The target was a gamma-glutamylcyclotransferase family protein from Burkholderiales.

Target sequence: MRARSSGIAAWPKASTSRRNDAARCAAHRDHDMRDLLFVYGTLKQGFFNHHVNRGERVPGEFITRQRFPLVLISPRYLPWLVNAPGEGEHVVGELYRVDDDMLRAMDELERVGEAGWYERVGISVRALDDDEPEPLACHVYLGSRWRAEAEGIRLGPLPEYTRSHAELFLRSGPLTLG

Starting minibinder sequence: MTDKELEIIVEFLQERLPYVFNGLLPKSFSKEDVVEKFKEYAKENGLSDVTDEVKAHLLSLNESMRVS

Structure prediction before any mutation:
Amino acid sequence: MRARSSGIAAWPKASTSRRNDAARCAAHRDHDMRDLLFVYGTLKQGFFNHHVNRGERVPGEFITRQRFPLVLISPRYLPWLVNAPGEGEHVVGELYRVDDDMLRAMDELERVGEAGWYERVGISVRALDDDEPEPLACHVYLGSRWRAEAEGIRLGPLPEYTRSHAELFLRSGPLTLG
Amino acid sequence: MTDKELEIIVEFLQERLPYVFNGLLPKSFSKEDVVEKFKEYAKENGLSDVTDEVKAHLLSLNESMRVS
């Protein structure tokens, strides 16, 4: 199977009626993936690359419903969420409302389509601290296992990318790699 | 490289280059442009001497801005 545009052409238009809460909730689940991006690494609020994340943050923290290996790869302890669903941990992150222009810019930044770099896929997340969490469909950038292994896994799998991990990223440089 | 030098690098990259992502600067900065703009910023923030170590770290971090 070659990666096809995974049903983007079938993406429903946003025409949801606000008067029918139950119908709106069901349509909302079908529409949320188009407008939502889950971030788990340096794009999170308070982290190094957040300044390029122009999305509107959905309040709270979110966790992936599937397991994925979140690892830090050589040399800079770069966070890499491995496209190996069912392995690793349920990963804690943040959810952002985004538009098509931002997704296009993020695809370019993440080098989507280049061999061994990220792919943008659909996953399901839920609110971490909600009493009755509803699953939400969202985009996420996943990276290949072979690239992670080729670069060298320095830490992980992790359930969350933290400030302590970010210090490793910020302080790694040409001199610390020798 | 000192903690102060790292702070200045991080602040520079976060404050002075976001325009590239926003499309206000439609072409990428060269490494030379990044270094020259950084030197101006560093001087205003109390770092009058930018060592080769600091330049290398700046450029290494700048290349990593394409990660999620």
């Amino acid at each position: 199977m070659r990666a096809r545009s995974s049903g983007i052409a079938a993406w429903p238009k946003a025409s949801t009626s606000r008067r029918n809460d139950a119908a709106r909730c069901a349509a909302h689940r079908d529409h949320d993936m188009r407008d939502l991006l889950f971030v788990y690494g340096t794009l999170k609020q308070g982290f190094f690359n957040h300044h390029v994340n122009r999305g509107e943050r959905v309040p709270g923290e979110f966790i992936t419903r599937q397991r994925f290996p979140l690892v830090l790869i050589s040399p800079r302890y770069l966070p890499w969420l491995v496209n190996a669903p069912g392995e690793g941990e349920h990963v804690v992150g943040e959810l952002y409302r985004v538009d098509d222009d931002m997704l296009r810019a993020m695809d370019e930044l993440e080098r989507v389509g280049e061999a061994g770099w990220y792919e943008r896929v659909g996953i399901s997340v839920r609110a971490l601290d909600d009493d009755e969490p509803e699953p939400l469909a969202c985009h996420v950038y996943l990276g290949s296992r072979w690239r992670a292994e080729a670069e060298g896994i320095r830490l992980g799998p992790l359930p969350e990318y933290t400030r302590s991990h970010a210090e490793l990223f910020l302080r790694s440089g040409p001199l610390t790699l020798g | 490289m000192t903690d102060k030098e790292l702070e200045i690098i991080v602040e520079f990259l976060q404050e002075r280059l976001p325009y590239v992502f926003n499309g206000l600067l439609p072409k990428s900065f060269s490494k030379e442009d990044v270094v020259e703009k950084f030197k101006e910023y560093a001087k205003e923030n109390g770092l009058s001497d930018v060592t080769d170590e600091v330049k290398a770290h700046l450029l290494s971090l700048n290349e990593s801005m394409r990660v999620s």

All structures here were computed, and every effect on binding is a prediction rather than a measurement.

The binder mutant L13G/F21E/N22Y/S60Q was set against the starting design, and its predicted binding was far inferior. L13 had rested on target F48, while S60 had hydrogen-bonded to target R76 and touched P174; F21 and N22 had no steady partners. The mutant could not be placed reliably. Glycine may have weakened helix 1, but no single substitution could be blamed.

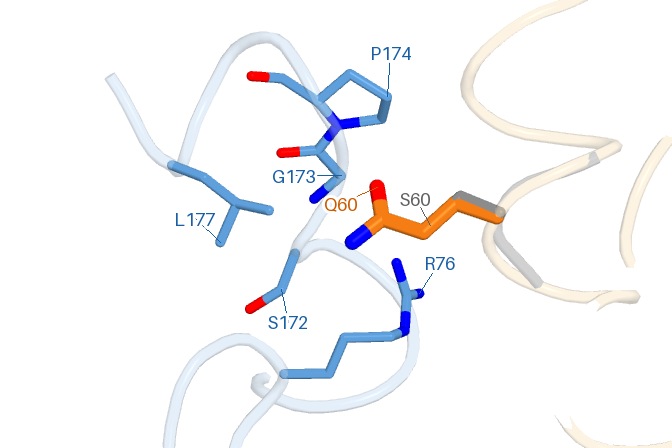
S60Q overlaid on the earlier pose near target R76 and P174, with the old side chain gray, the new one orange and target residues blue. The close-ups each come from a single predicted structure, whose polar contacts are dashed; some don't hold up in repeat predictions, and the text doesn't count them.

The starting binder, still the current lead, was changed by D3G, F21L, A56G and L61Y, and severe impairment of predicted binding followed. D3 had formed a salt bridge with target R171, and L61 had nestled among target F48, R76, F169 and L170. No convincing complex emerged. Glycine could not keep the bridge, and tyrosine may have been too bulky for the leucine's place.

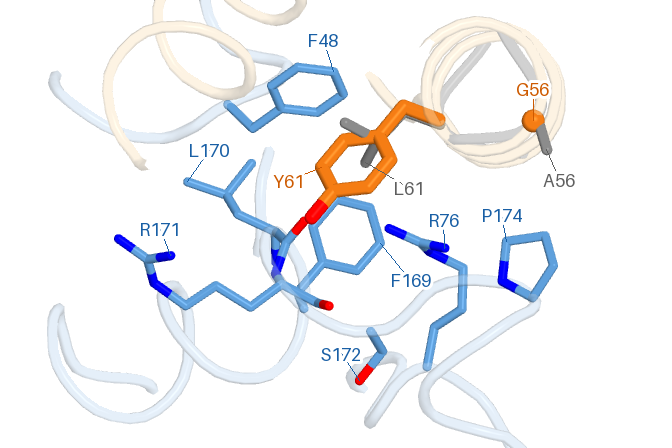
L61Y and A56G overlaid on the earlier pose, with target F48, R76, F169, L170 and P174.

For predicted binding, V10A/L13G/H57Y/S68A was strongly detrimental. In the current lead, V10 and L13 both leaned on target F48, H57 hydrogen-bonded to the backbone of target L170, and S68 used its backbone to bond with target G41 and E110. The mutant's placement was uncertain, so the contacts could not show which change mattered.

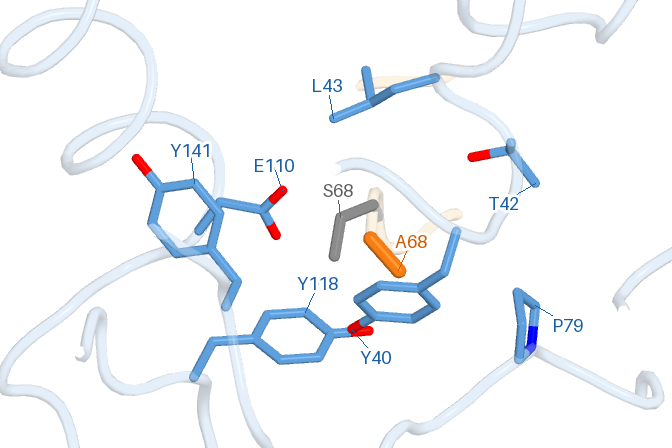
S68A beside target Y40, T42, E110 and Y118.

V10I with M65F rendered the binder neither more nor less potent in the model. Binder I10 kept target F48 and added L170, while F65 reached target F48 and N49 as well as H51, the methionine's partner. The extra packing brought no evident advantage, and neither substitution was kept.

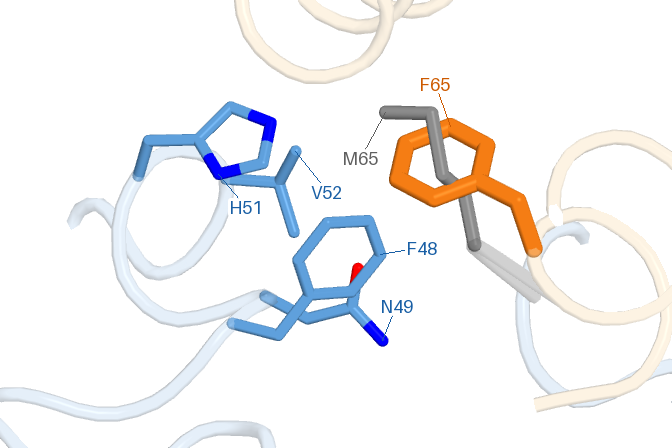
M65F beside target F48, N49, H51 and V52.

Compared with the current lead, L61N/S68K was predicted to bind far more weakly, and it found no well-defined position. Asparagine put a polar amide where the binder's leucine had met largely hydrophobic target side chains, a plausible penalty. The new charge at the binder's tip could also have contributed.

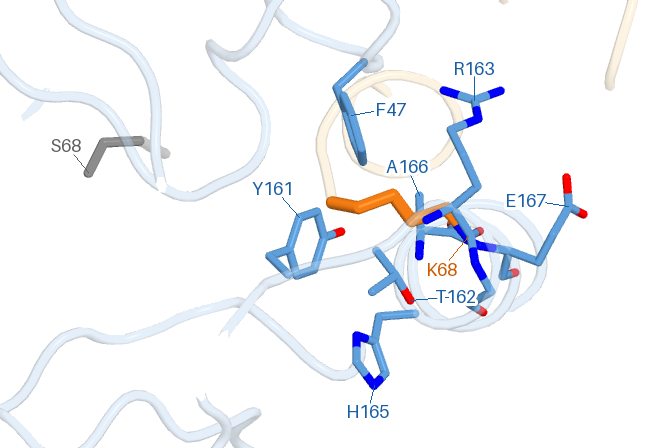
S68K overlaid on the earlier pose, with target F47, Y161, R163 and E167.

The substitutions E53W and L61V brought a large impairment in computed binding. Binder E53 had lain against target L175, but the new contacts could not be assigned. Valine is shorter than leucine and less comfortable in a helix, so it may have fitted poorly between target F48 and F169, although the bulky tryptophan was also suspect.

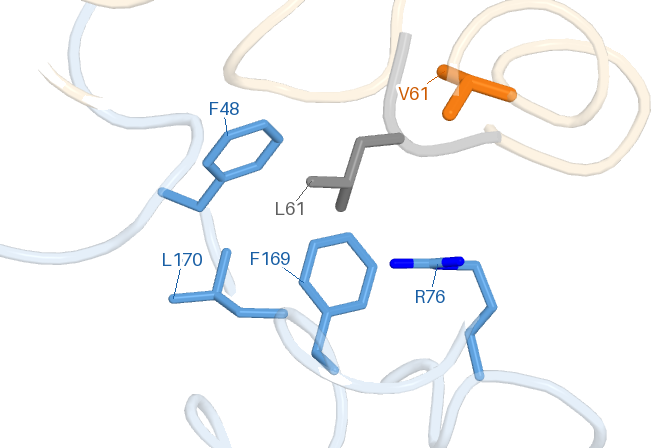
L61V overlaid on the earlier pose among target F48, R76, F169 and L170.

As far as predicted binding went, V10G/E53D was neutral. Binder G10 only grazed target F48 and L170, and D53 let go of target L175. Nearby, binder L13 lost target F48, and binder Q14 moved its hydrogen bond from the F48 backbone to that of target G46. Neither original side chain seemed essential, but the current lead stayed unchanged.

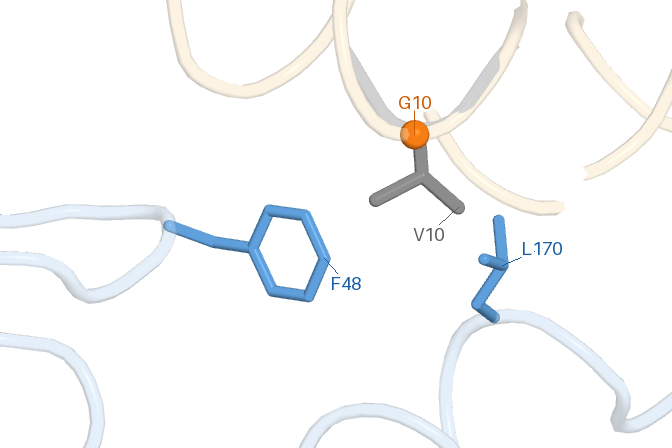
V10G near target F48 and L170, with the old binder overlaid on the new pose.

V10Y/Q14E/F21L/A56V left the binder much less potent by prediction, with no dependable docking geometry. The amide of binder Q14 had bonded to the backbone of target F48, and glutamate cannot donate a hydrogen bond as glutamine does. That, or crowding by binder Y10, could have contributed.

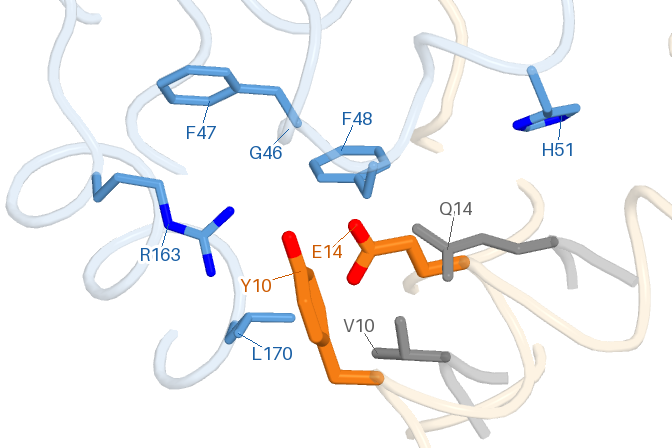
Q14E and V10Y with target G46, F48, H51 and L170.

Set against the current lead, E53Y/H57Y/S64Y/S68I showed far inferior modelled binding. Three tyrosines now occupied the face of binder helix 3 that had met target L175, L170, R171 and F169. They may have overfilled it, though the complex was too uncertain to confirm this or to clear S68I.

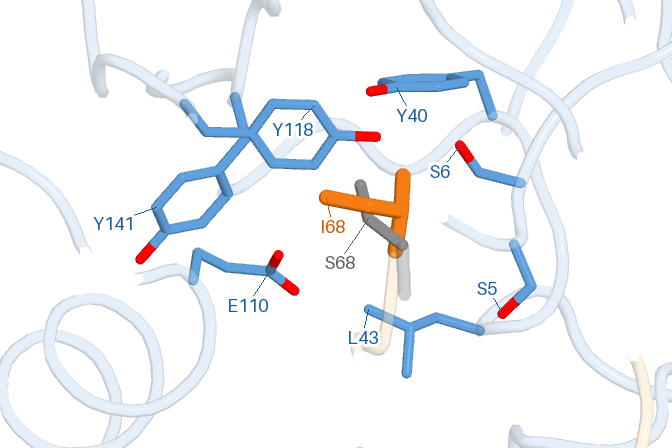
S68I with target Y40, L43, E110 and Y118.

When the binder received L6F, E53D, A56V and S64N, predicted binding fell sharply. L6 had lain against target R171, A56 had brushed target P174, and S64 had touched target F169. With no trustworthy placement, the cause stayed open, although the earlier tolerance of E53D pointed toward the three enlarged side chains.

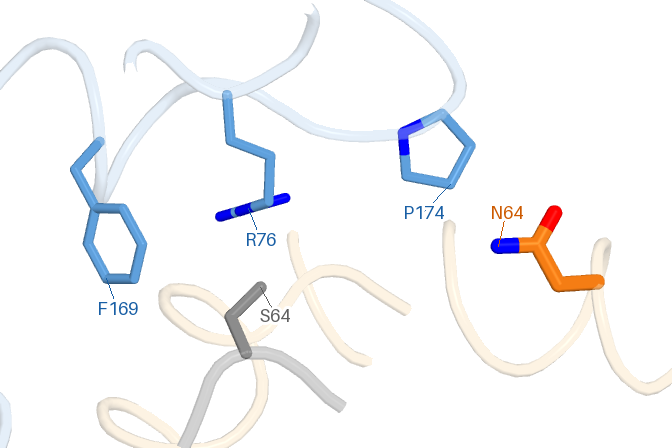
S64N overlaid on the earlier pose near target R76, F169 and P174.

For computed binding, H57D/S60D was detrimental. Binder H57 had engaged target L170 and R171, and S60 had bonded to target R76. Acids might seem suited to those arginines, yet no clear binding mode appeared. Two carboxylates a helical turn apart may have repelled each other.

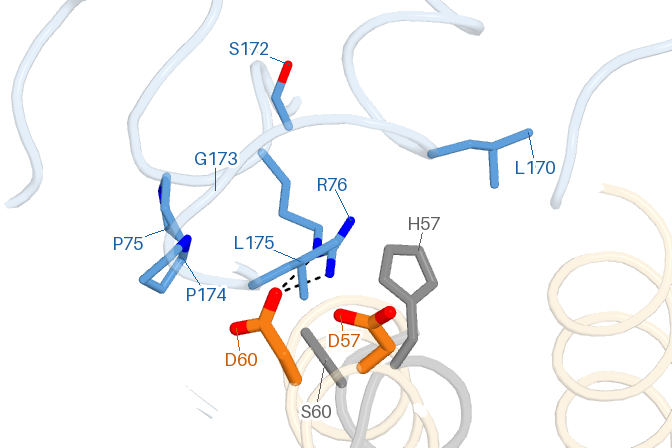
H57D and S60D with target R76, L170 and P174.

P18Y/V20R/L61M/V67L rendered the binder far more potent in the prediction, and its pose shifted. Binder V67 had touched only target L78; L67 settled among target L43, N49, M106, L109 and E110, its backbone hydrogen-bonding to T42, L43 and E110. Binder M61 retained target F48, R76 and F169 but released L170. On helix 1, R20 reached target L109, Y18 skimmed target H51 and V52, and the unchanged L17 gained target N49 and V52. The longer leucine plausibly anchored the tail in a largely hydrophobic pocket, although its contribution was not isolated. All four substitutions passed into the current lead.

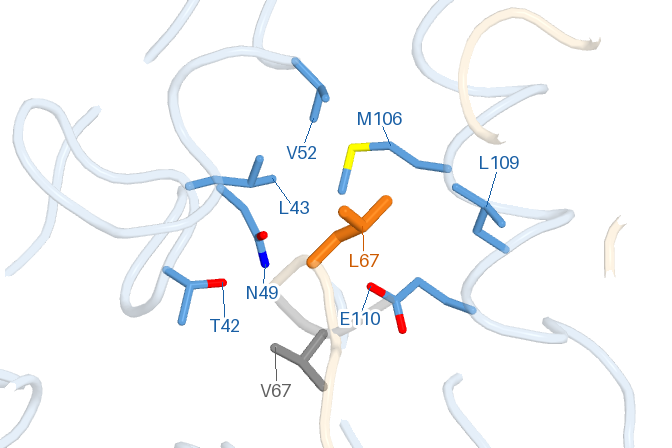
V67L among target T42, L43, N49, M106, L109 and E110.

The mutant S60D/M61L/S64V/L67V was compared with this new lead, and its predicted binding was far inferior. Binder D60 gained a salt bridge to target R76, L61 traded target F48 for L170, and V64 moved from target R76 to F169. V67 touched the same pocket as leucine but lost the backbone hydrogen bonds. Meanwhile, binder R66 approached the like-charged target R111, and binder K27 lost its salt bridge with target E108. A poorly secured tail was one reasonable explanation, and none of these changes was kept.

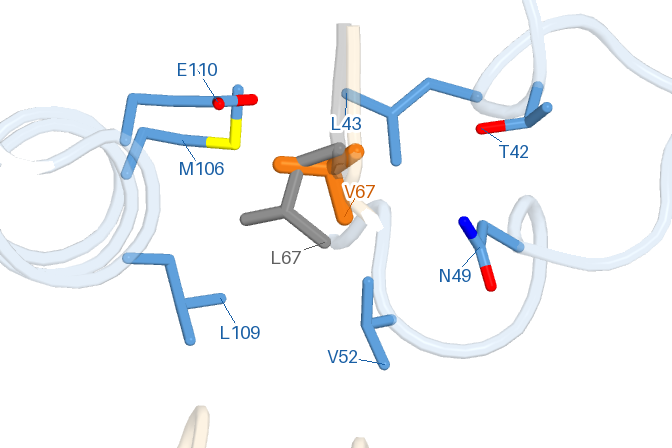
L67V among target T42, L43, N49, M106, L109 and E110.

The current lead was changed by L17Q and S60D, and enhancement of predicted binding followed. Binder L17 had pressed against target N49 and V52, whereas Q17 hydrogen-bonded to N49, matching one amide with another. D60 replaced serine's hydrogen bond to target R76 with a salt bridge and also touched P174. Elsewhere, binder F12, R16 and Y19 gained target W11, while the bridge from binder K27 to target E108 disappeared. S60D had also featured in two poorer mutants, so any benefit probably depended on context. Both substitutions were carried forward.

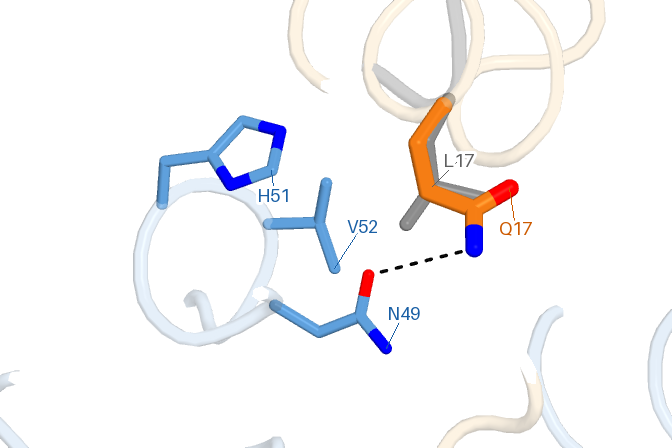
L17Q near target N49, H51 and V52, with the old binder overlaid on the new pose.

As far as modelled binding went, H57N/S64T was beneficial. Binder N57 kept histidine's hydrogen bond to target R76 but exchanged L170 and R171 for P174. T64, with its extra methyl group, touched target F169 as well as R76. In the tail, M65 gained target T42 and F169, and R66 lay against target E110 instead of forming a salt bridge. Compact, neutral polar side chains apparently suited this surface, though the two effects could not be separated. Both were kept.

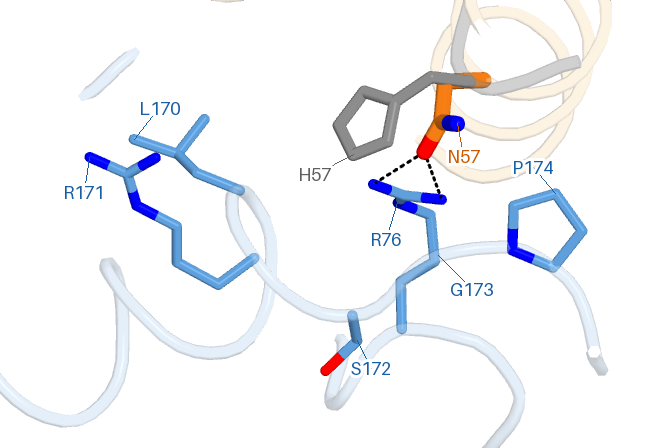
H57N with target R76, L170, R171 and P174.

That mutant was the best design overall, predicted to bind far better than the start and with a confidently modelled interface. It carried L17Q, P18Y, V20R, H57N, S60D, L61M, S64T and V67L.

Final sequence: MTDKELEIIVEFLQERQYYRFNGLLPKSFSKEDVVEKFKEYAKENGLSDVTDEVKANLLDMNETMRLS

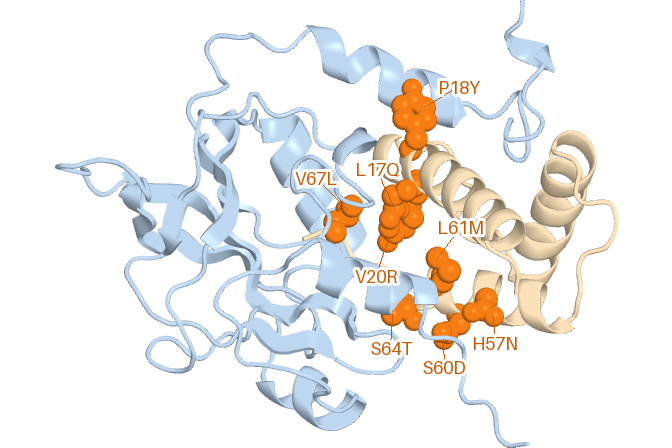
The final complex, with the target pale blue, the binder pale orange and side chains that differ from the start as orange spheres.

The predictions favored a binder with an anchored tail: leucine at 67 against target L43, M106 and L109, and the backbone of residues 66 to 68 available for hydrogen bonds. On helix 3, they favored surrounding target R76 with a small amide at 57, an acid at 60, flexible methionine at 61 and threonine at 64, the latter two also meeting target F169. On helix 1, the preferred design offered D3 to target R171, L13 and Q14 to target F48, an amide at 17 to target N49, a long arginine at 20 to target L109, and aromatic rings at 12 and 19 to target W11. Binder positions 10 and 53 tolerated some variation.

The predictions disfavored combinations containing glycine at binder position 13, tyrosine or aspartate at 57, tyrosine, asparagine or valine at 61, a return to valine at 67, or any tested replacement of S68. Since every mutant carried several substitutions, these preferences were better supported as combinations than as rules for single residues.